Q: Which surface of mouse group V phospholipase A2 does this minibinder cover?

Target: MKGLLTLAWFLACSVPAVPGGLLELKSMIEKVTGKNAFKNYGFYGCYCGWGGRGTPKDGTDWCCQMHDRCYGQLEEKDCAIRTQSYDYRYTNGLVICEHDSFCPMRLCACDRKLVYCLRRNLWTYNPLYQYYPNFLC

Starting binder: DNYSAADKAEMEAILFELKQLGKQLHGTDDKDEKKAIIDALKALLPEIEKYSGNKQMDNAADFAKFMIRELQ

The two are predicted to dock like this:
């Protein structure tokens, strides 16, 4: 079982199996929107979560579509978006991306843009889209 | 897009099941139900990873792994 070897690597300062940036994104969504990230946005619409196709269902879903595009641009620049971590602070309604190298800074900026967009669209959040079937997209 | 129609249908079915497992997990506080859902996620993960290299399926695998680790 790879899990046993992964645990040994964690004790020996191994690279985590879980994407590094996902924890920061989850944290940022929750701080800015006040909503649990996976429950409210992990499976939302056609684009929130793991991406997809079709016309975004609403403003919230559109935010996620733009975020997918932002990540795609970083992949084109050889950023390891799936494993890259970064630092940020949240104060007085503002996300401050800690200055660093190109990839962490730009990944943080993609996530910042997402969470501001999600906050702007909270008033139209539709629970009927919370677990929207991808085949309807 | 190098996937057959059958492969695309299988991927859509896997993603639908993953989304339904997430819905079930969020709808329960029962420890035994959560354990059963986590076990189902673990069983689904190899099916998702059958399509490793597909961006959407790779993202889905990451979500499944994260859910399993956070909820154990």
């Amino acid at each position: 079982m790879k899990g046993l070897l992964t645990l040994a690597w964690f004790l020996a300062c191994s690279v985590p199996a879980v994407p590094g940036g996902l924890l920061e994104l989850k944290s940022m969504i929750e701080k800015v929107t006040g909503k649990n990230a996976f429950k409210n946005y992990g499976f939302y619409g056609c684009y929130c979560g793991w991406g997809g196709r079709g016309t975004p269902k609403d403003g919230t879903d559109w935010c996620c579509q733009m975020h997918d595009r932002c990540y795609g641009q970083l992949e084109e620049k050889d950023c390891a978006i799936r494993t890259q971590s970064y630092d940020y602070r949240y104060t007085n309604g503002l996300v401050i991306c800690e200055h660093d190298s190109f990839c962490p800074m730009r990944l943080c900026a993609c996530d910042r843009k997402l969470v501001y967009c999600l906050r702007r669209n909270l008033w139209t959040y539709n629970p009927l889209y919370q677990y929207y079937p991808n085949f309807l997209c | 897009d190098n996937y057959s129609a059958a492969d695309k249908a299988e991927m859509e079915a896997i993603l639908f099941e993953l989304k339904q497992l997430g819905k079930q997990l969020h709808g329960t506080d029962d420890k035994d139900e959560k354990k059963a859902i986590i076990d189902a996620l673990k069983a689904l993960l190899p099916e998702i990873e059958k399509y490793s290299g597909n961006k959407q399926m790779d993202n889905a695998a990451d979500f499944a792994k994260f859910m399993i680790r956070e909820l154990q």

A: The binder's first and third helices lie across an aromatic patch formed by the target's Phe38, Phe43, Trp50 and Tyr131, with charged residues around the rim. All structures and outcomes here are predictions, so real binding may differ.

Q: Each mutant is compared with the parent sequence, the best design so far. What does p.Phe63Asp do?

A: It is predicted to destabilize the complex. In the binder's third helix, Phe63 rests against the target's Phe38, Gly42, Gly49 and Trp50. Aspartate loses the glycine contacts and puts a charge among aromatic rings, probably a poor setting for it.

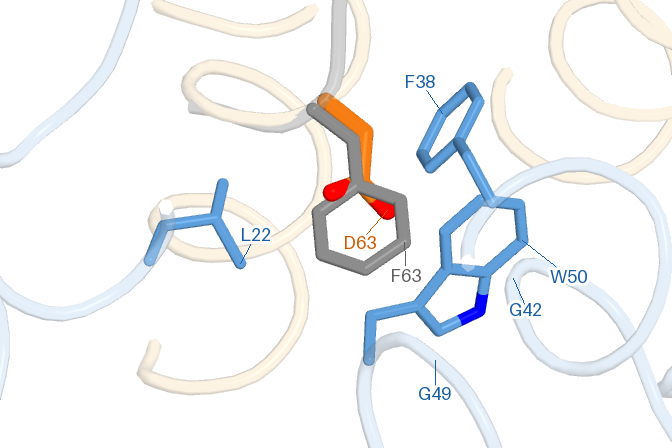
The p.Phe63Asp swap near the target's Phe38 and Trp50, with the old side chain gray, the new one orange and target residues blue. Throughout, dashed lines are the polar contacts of just the one model drawn; the text goes by what most predictions agree on, which may be fewer bonds.

Q: And p.Glu12Arg, in the first helix?

A: This mutant is inferior by the score. Glu12 forms a salt bridge with the target's Arg53, whereas arginine finds no lasting partner and may be repelled. The binder's Phe16 also loses touch with the target's Pro133.

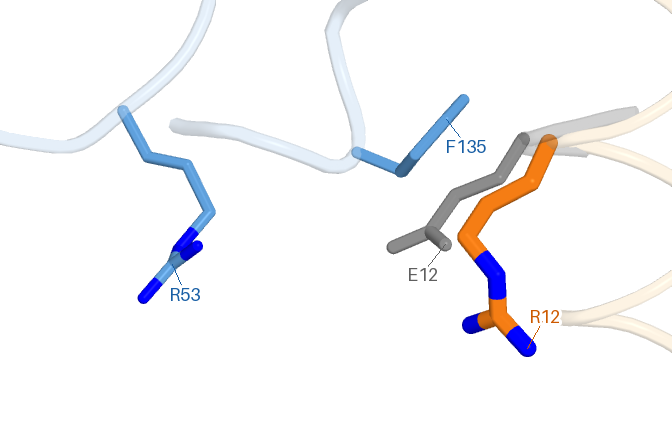
The p.Glu12Arg swap beside the target's Arg53 and Phe135.

Q: How does p.Lys23Glu fare?

A: It is predicted to be deleterious. Lysine and glutamate both lie against the target's Tyr131, so the contacts do not explain the difference.

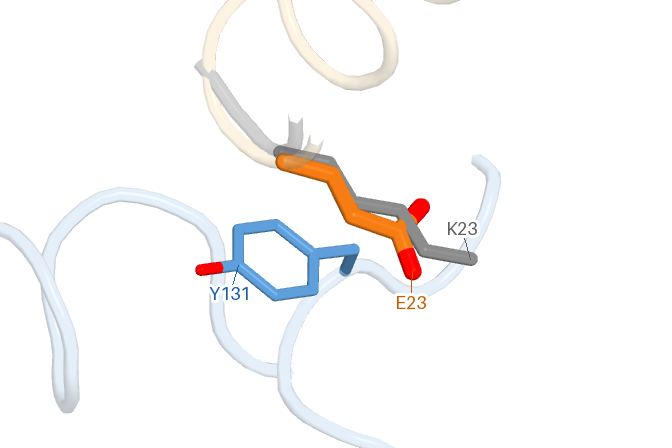
The p.Lys23Glu swap beside the target's Tyr131.

Q: What about p.Phe66His?

A: The swap is predicted to destabilize the complex. From the third helix, Phe66 touches the target's Val18, Leu22, Leu23, Lys26 and Phe38. Histidine reaches only Pro19 and Leu22, and the binder's Asp62 comes away from Pro19. A smaller, more polar ring seems less suited to this greasy patch.

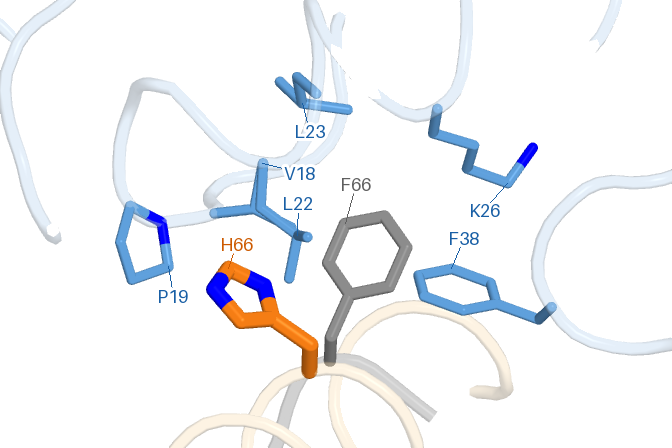
The p.Phe66His swap among the target's Val18, Leu22, Leu23 and Phe38.

Q: What happens with p.Lys19Met?

A: By the score, it is inferior. Lys19, in the first helix, lies among the target's Phe43, Trp50, Tyr131 and Tyr132, hydrogen bonding to Asn134 and to the backbone of Phe43 and Tyr132. Methionine settles against Phe43, Tyr131 and Pro133 but cannot donate those bonds. New contacts elsewhere, including the binder's Gln56 with the target's Asn134, apparently do not compensate.

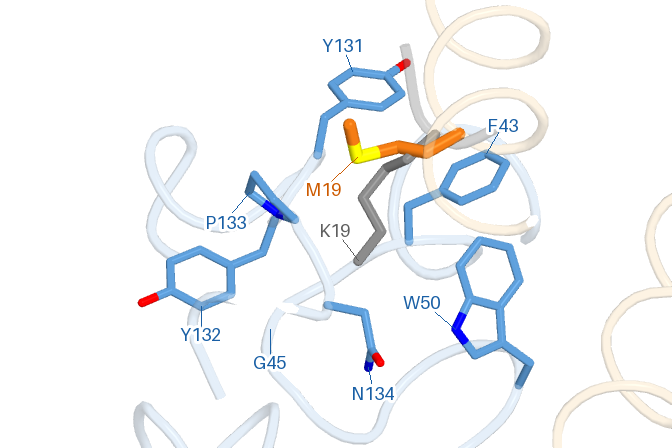
The p.Lys19Met swap near the target's Phe43, Tyr132 and Asn134.

Q: And p.Gly22Met?

A: The prediction is deleterious. Gly22, in the first helix, only grazes the target's Phe43 and Tyr131. Methionine presses against Phe43, and the binder's Glu12 gains the target's Phe135, but third-helix contacts with the target's Pro19, Lys26 and Gly42 disappear. The added bulk may shift how the binder sits.

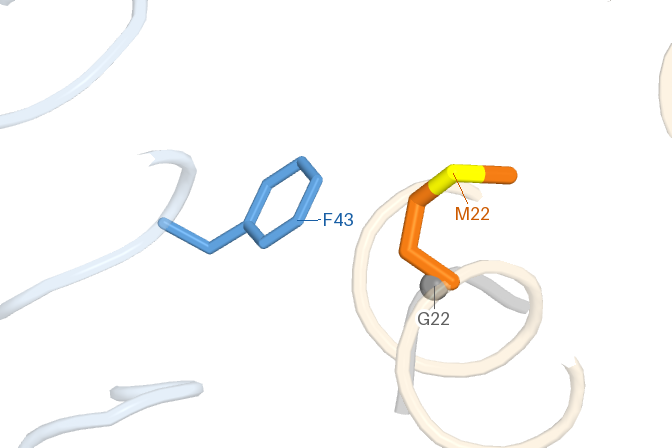
The p.Gly22Met swap beside the target's Phe43.

Q: What does p.Lys19Asn do?

A: It is predicted to destabilize the complex severely. The binder can no longer be placed reliably, so its new contacts are unknown. Asparagine can donate hydrogen bonds, but it is uncharged and may be too short to reach lysine's partners.

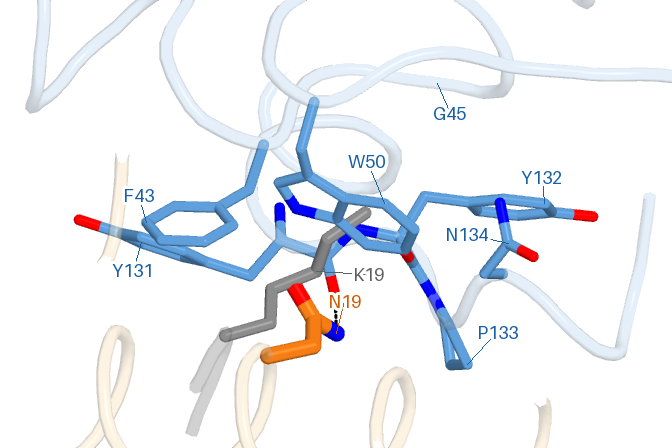
The p.Lys19Asn swap near the target's Phe43, Trp50 and Tyr132.

Q: How about p.Lys23Met?

A: This one is inferior by the score. Methionine still touches the target's Tyr131, leaving no clear explanation in the contacts. Since glutamate also falls short, lysine's positive charge may matter.

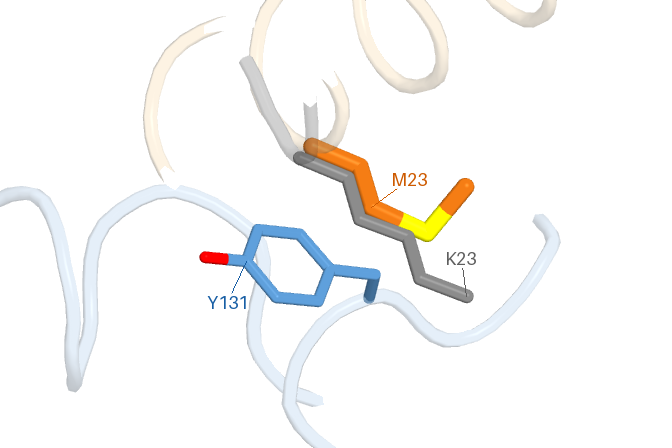
The p.Lys23Met swap next to the target's Tyr131.

Q: And p.Lys19Tyr?

A: It is predicted to be strongly deleterious, with no dependable placement of the binder. Taken with methionine and asparagine, this suggests that the site needs both lysine's slender reach and its charged, hydrogen-bonding tip.

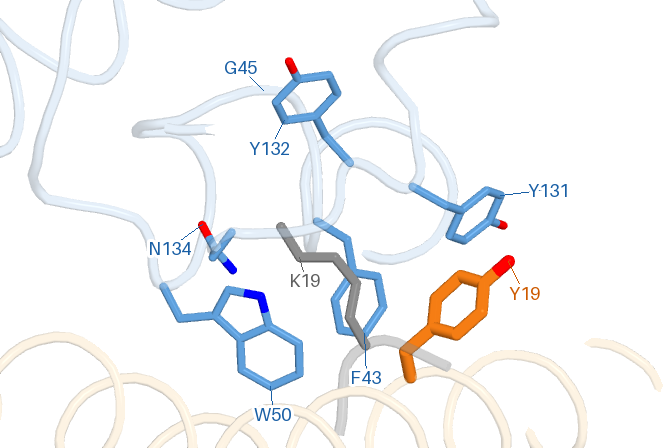
The p.Lys19Tyr swap near the target's Phe43, Trp50 and Tyr131.

Q: What comes of p.Ala60Val?

A: It is predicted to stabilize the complex and joins the parent sequence. Both side chains meet the target's Trp50 from the third helix, but valine offers more nonpolar surface and probably fits the ring more snugly. The binder's Leu15 also gains contact with the target's Asn134.

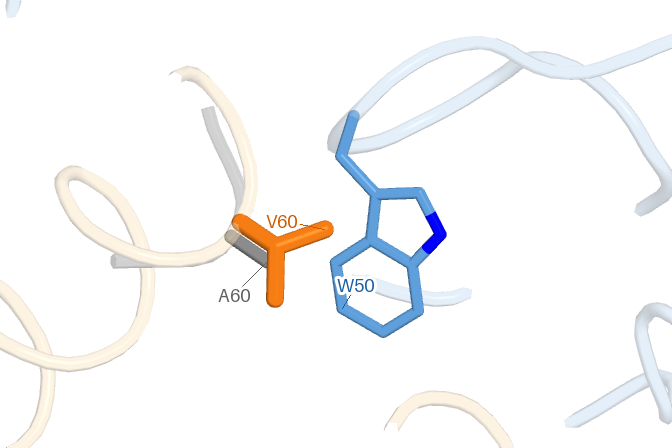
The p.Ala60Val swap beside the target's Trp50.

Q: What about p.Met67Lys?

A: The mutant is far inferior by the score. Met67, in the third helix, leans on the target's Phe43. Lysine gives that up and merely brushes Phe38, probably because its charge is unwelcome against these nonpolar rings.

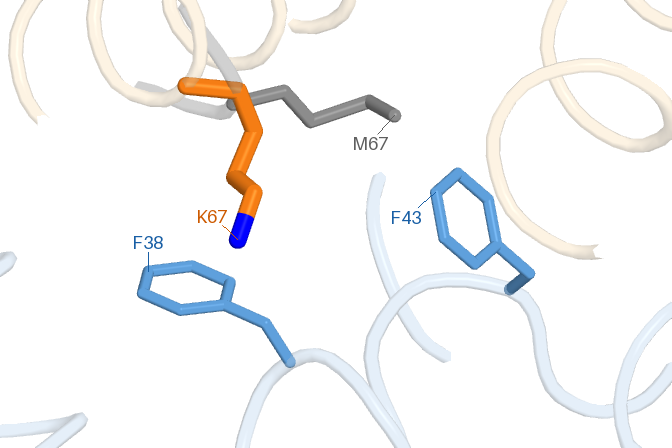
The p.Met67Lys swap near the target's Phe38 and Phe43.

Q: How does p.His26Glu fare?

A: It is predicted to be deleterious. His26, in the first helix, touches the target's Lys39, Phe43 and Tyr131 and hydrogen bonds to Tyr131. Glutamate adds a salt bridge to Lys39 and a hydrogen bond to Gln130, but loses Phe43. The extra polar bonds may not repay the cost of stripping water from a charged group.

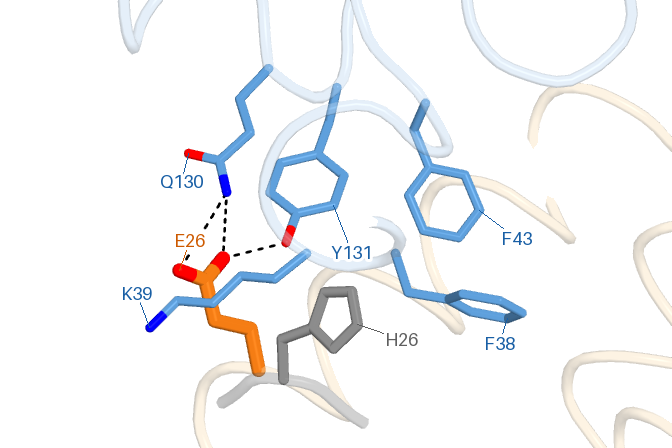
The p.His26Glu swap near the target's Lys39, Phe43, Gln130 and Tyr131.

Q: And p.Met67Phe?

A: By the score it is far superior, and the parent sequence now carries it alongside Val60. Phenylalanine keeps the contact with the target's Phe43 and adds Phe38. Together with the lysine result, this points to a site that rewards broad, nonpolar packing.

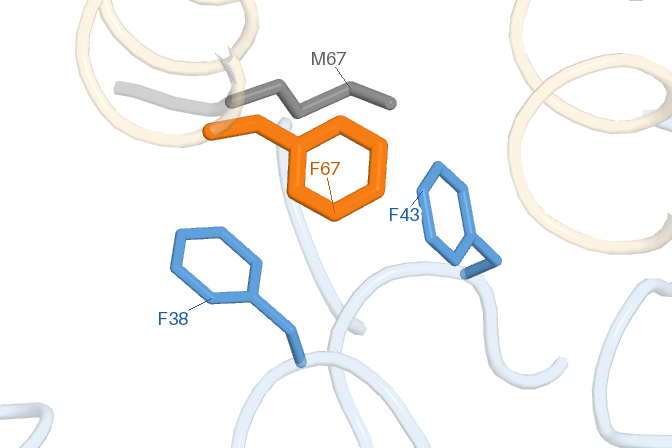
The p.Met67Phe swap beside the target's Phe38 and Phe43.

Q: What does p.His26Gln do?

A: It is predicted to destabilize the complex greatly. In this parent sequence, histidine touches the target's Phe38, Lys39, Phe43 and Tyr131, while glutamine leaves the binder's position uncertain. Losing a flat ring may be responsible, though no reliable contacts confirm it.

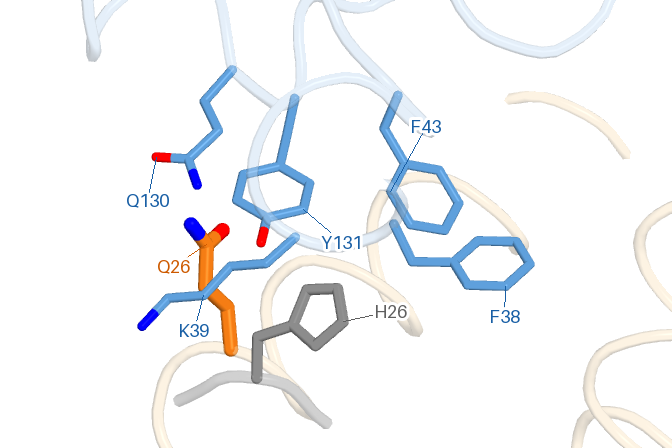
The p.His26Gln swap, overlaid on the parent sequence's pose, near the target's Phe38, Lys39 and Tyr131.

Q: And p.His26Phe?

A: It is predicted to be beneficial and is carried forward. Phenylalanine rests on the target's Phe38 and Lys39, giving up Phe43 and Tyr131, hydrogen bond included. The contacts alone do not explain the gain, but the glutamate and glutamine results also suggest that a ring matters more here than polar bonds.

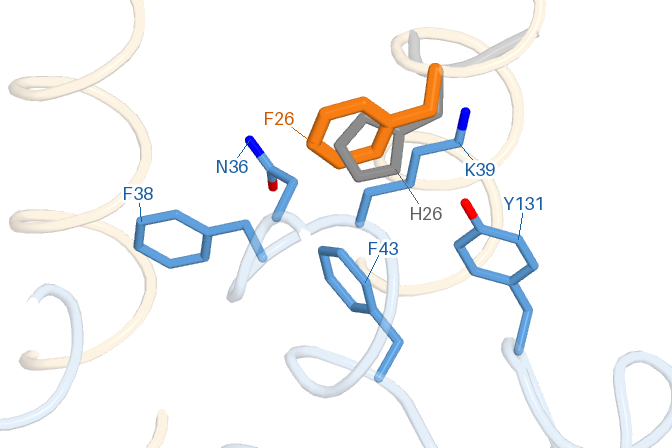
The p.His26Phe swap near the target's Phe38, Lys39 and Tyr131.

Q: What about p.Lys55Asn?

A: The swap is predicted to be neutral, so the parent sequence stands. Lys55, in the third helix, forms a salt bridge with the target's Glu75, while asparagine only skims Arg82. That bridge seems to contribute little, perhaps because it is exposed to water.

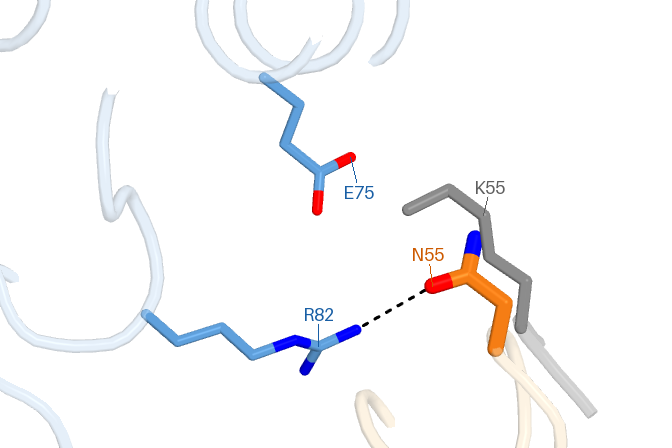
The p.Lys55Asn swap near the target's Glu75 and Arg82.

Q: Which design comes out best overall?

A: The one with p.His26Phe + p.Ala60Val + p.Met67Phe. It is far superior to the start by the score, and its interface is predicted with confidence.

Final binder: DNYSAADKAEMEAILFELKQLGKQLFGTDDKDEKKAIIDALKALLPEIEKYSGNKQMDNVADFAKFFIRELQ

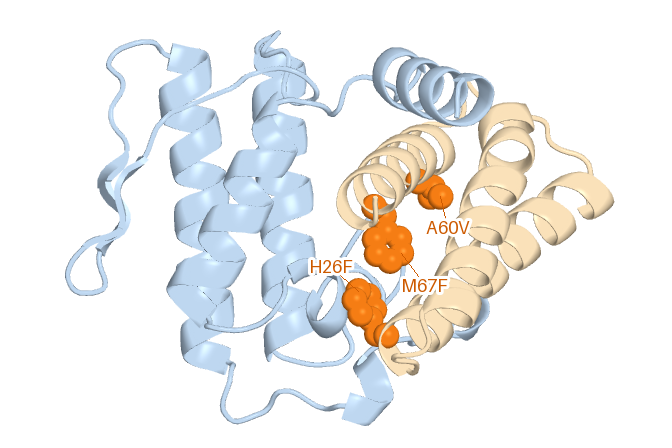
The whole final complex, with the target pale blue, the binder pale orange and side chains that differ from the start as orange spheres.

Q: What does this target want from a binder?

A: The predictions favor a nonpolar, largely aromatic core. That means phenylalanines at binder positions 26, 63, 66 and 67, all touching the target's Phe38, and valine at 60 against its Trp50. They also favor the binder's Lys19 for hydrogen bonds to the target's backbone, Glu12 opposite the target's Arg53, and Lys23 beside its Tyr131. Binder position 55 appears more forgiving.

The changes they disfavor in the binder are charge at 63 or 67, histidine at 66, glutamate or glutamine at 26, added bulk at 22, charge reversal at 12, and every replacement tried for Lys19 and Lys23.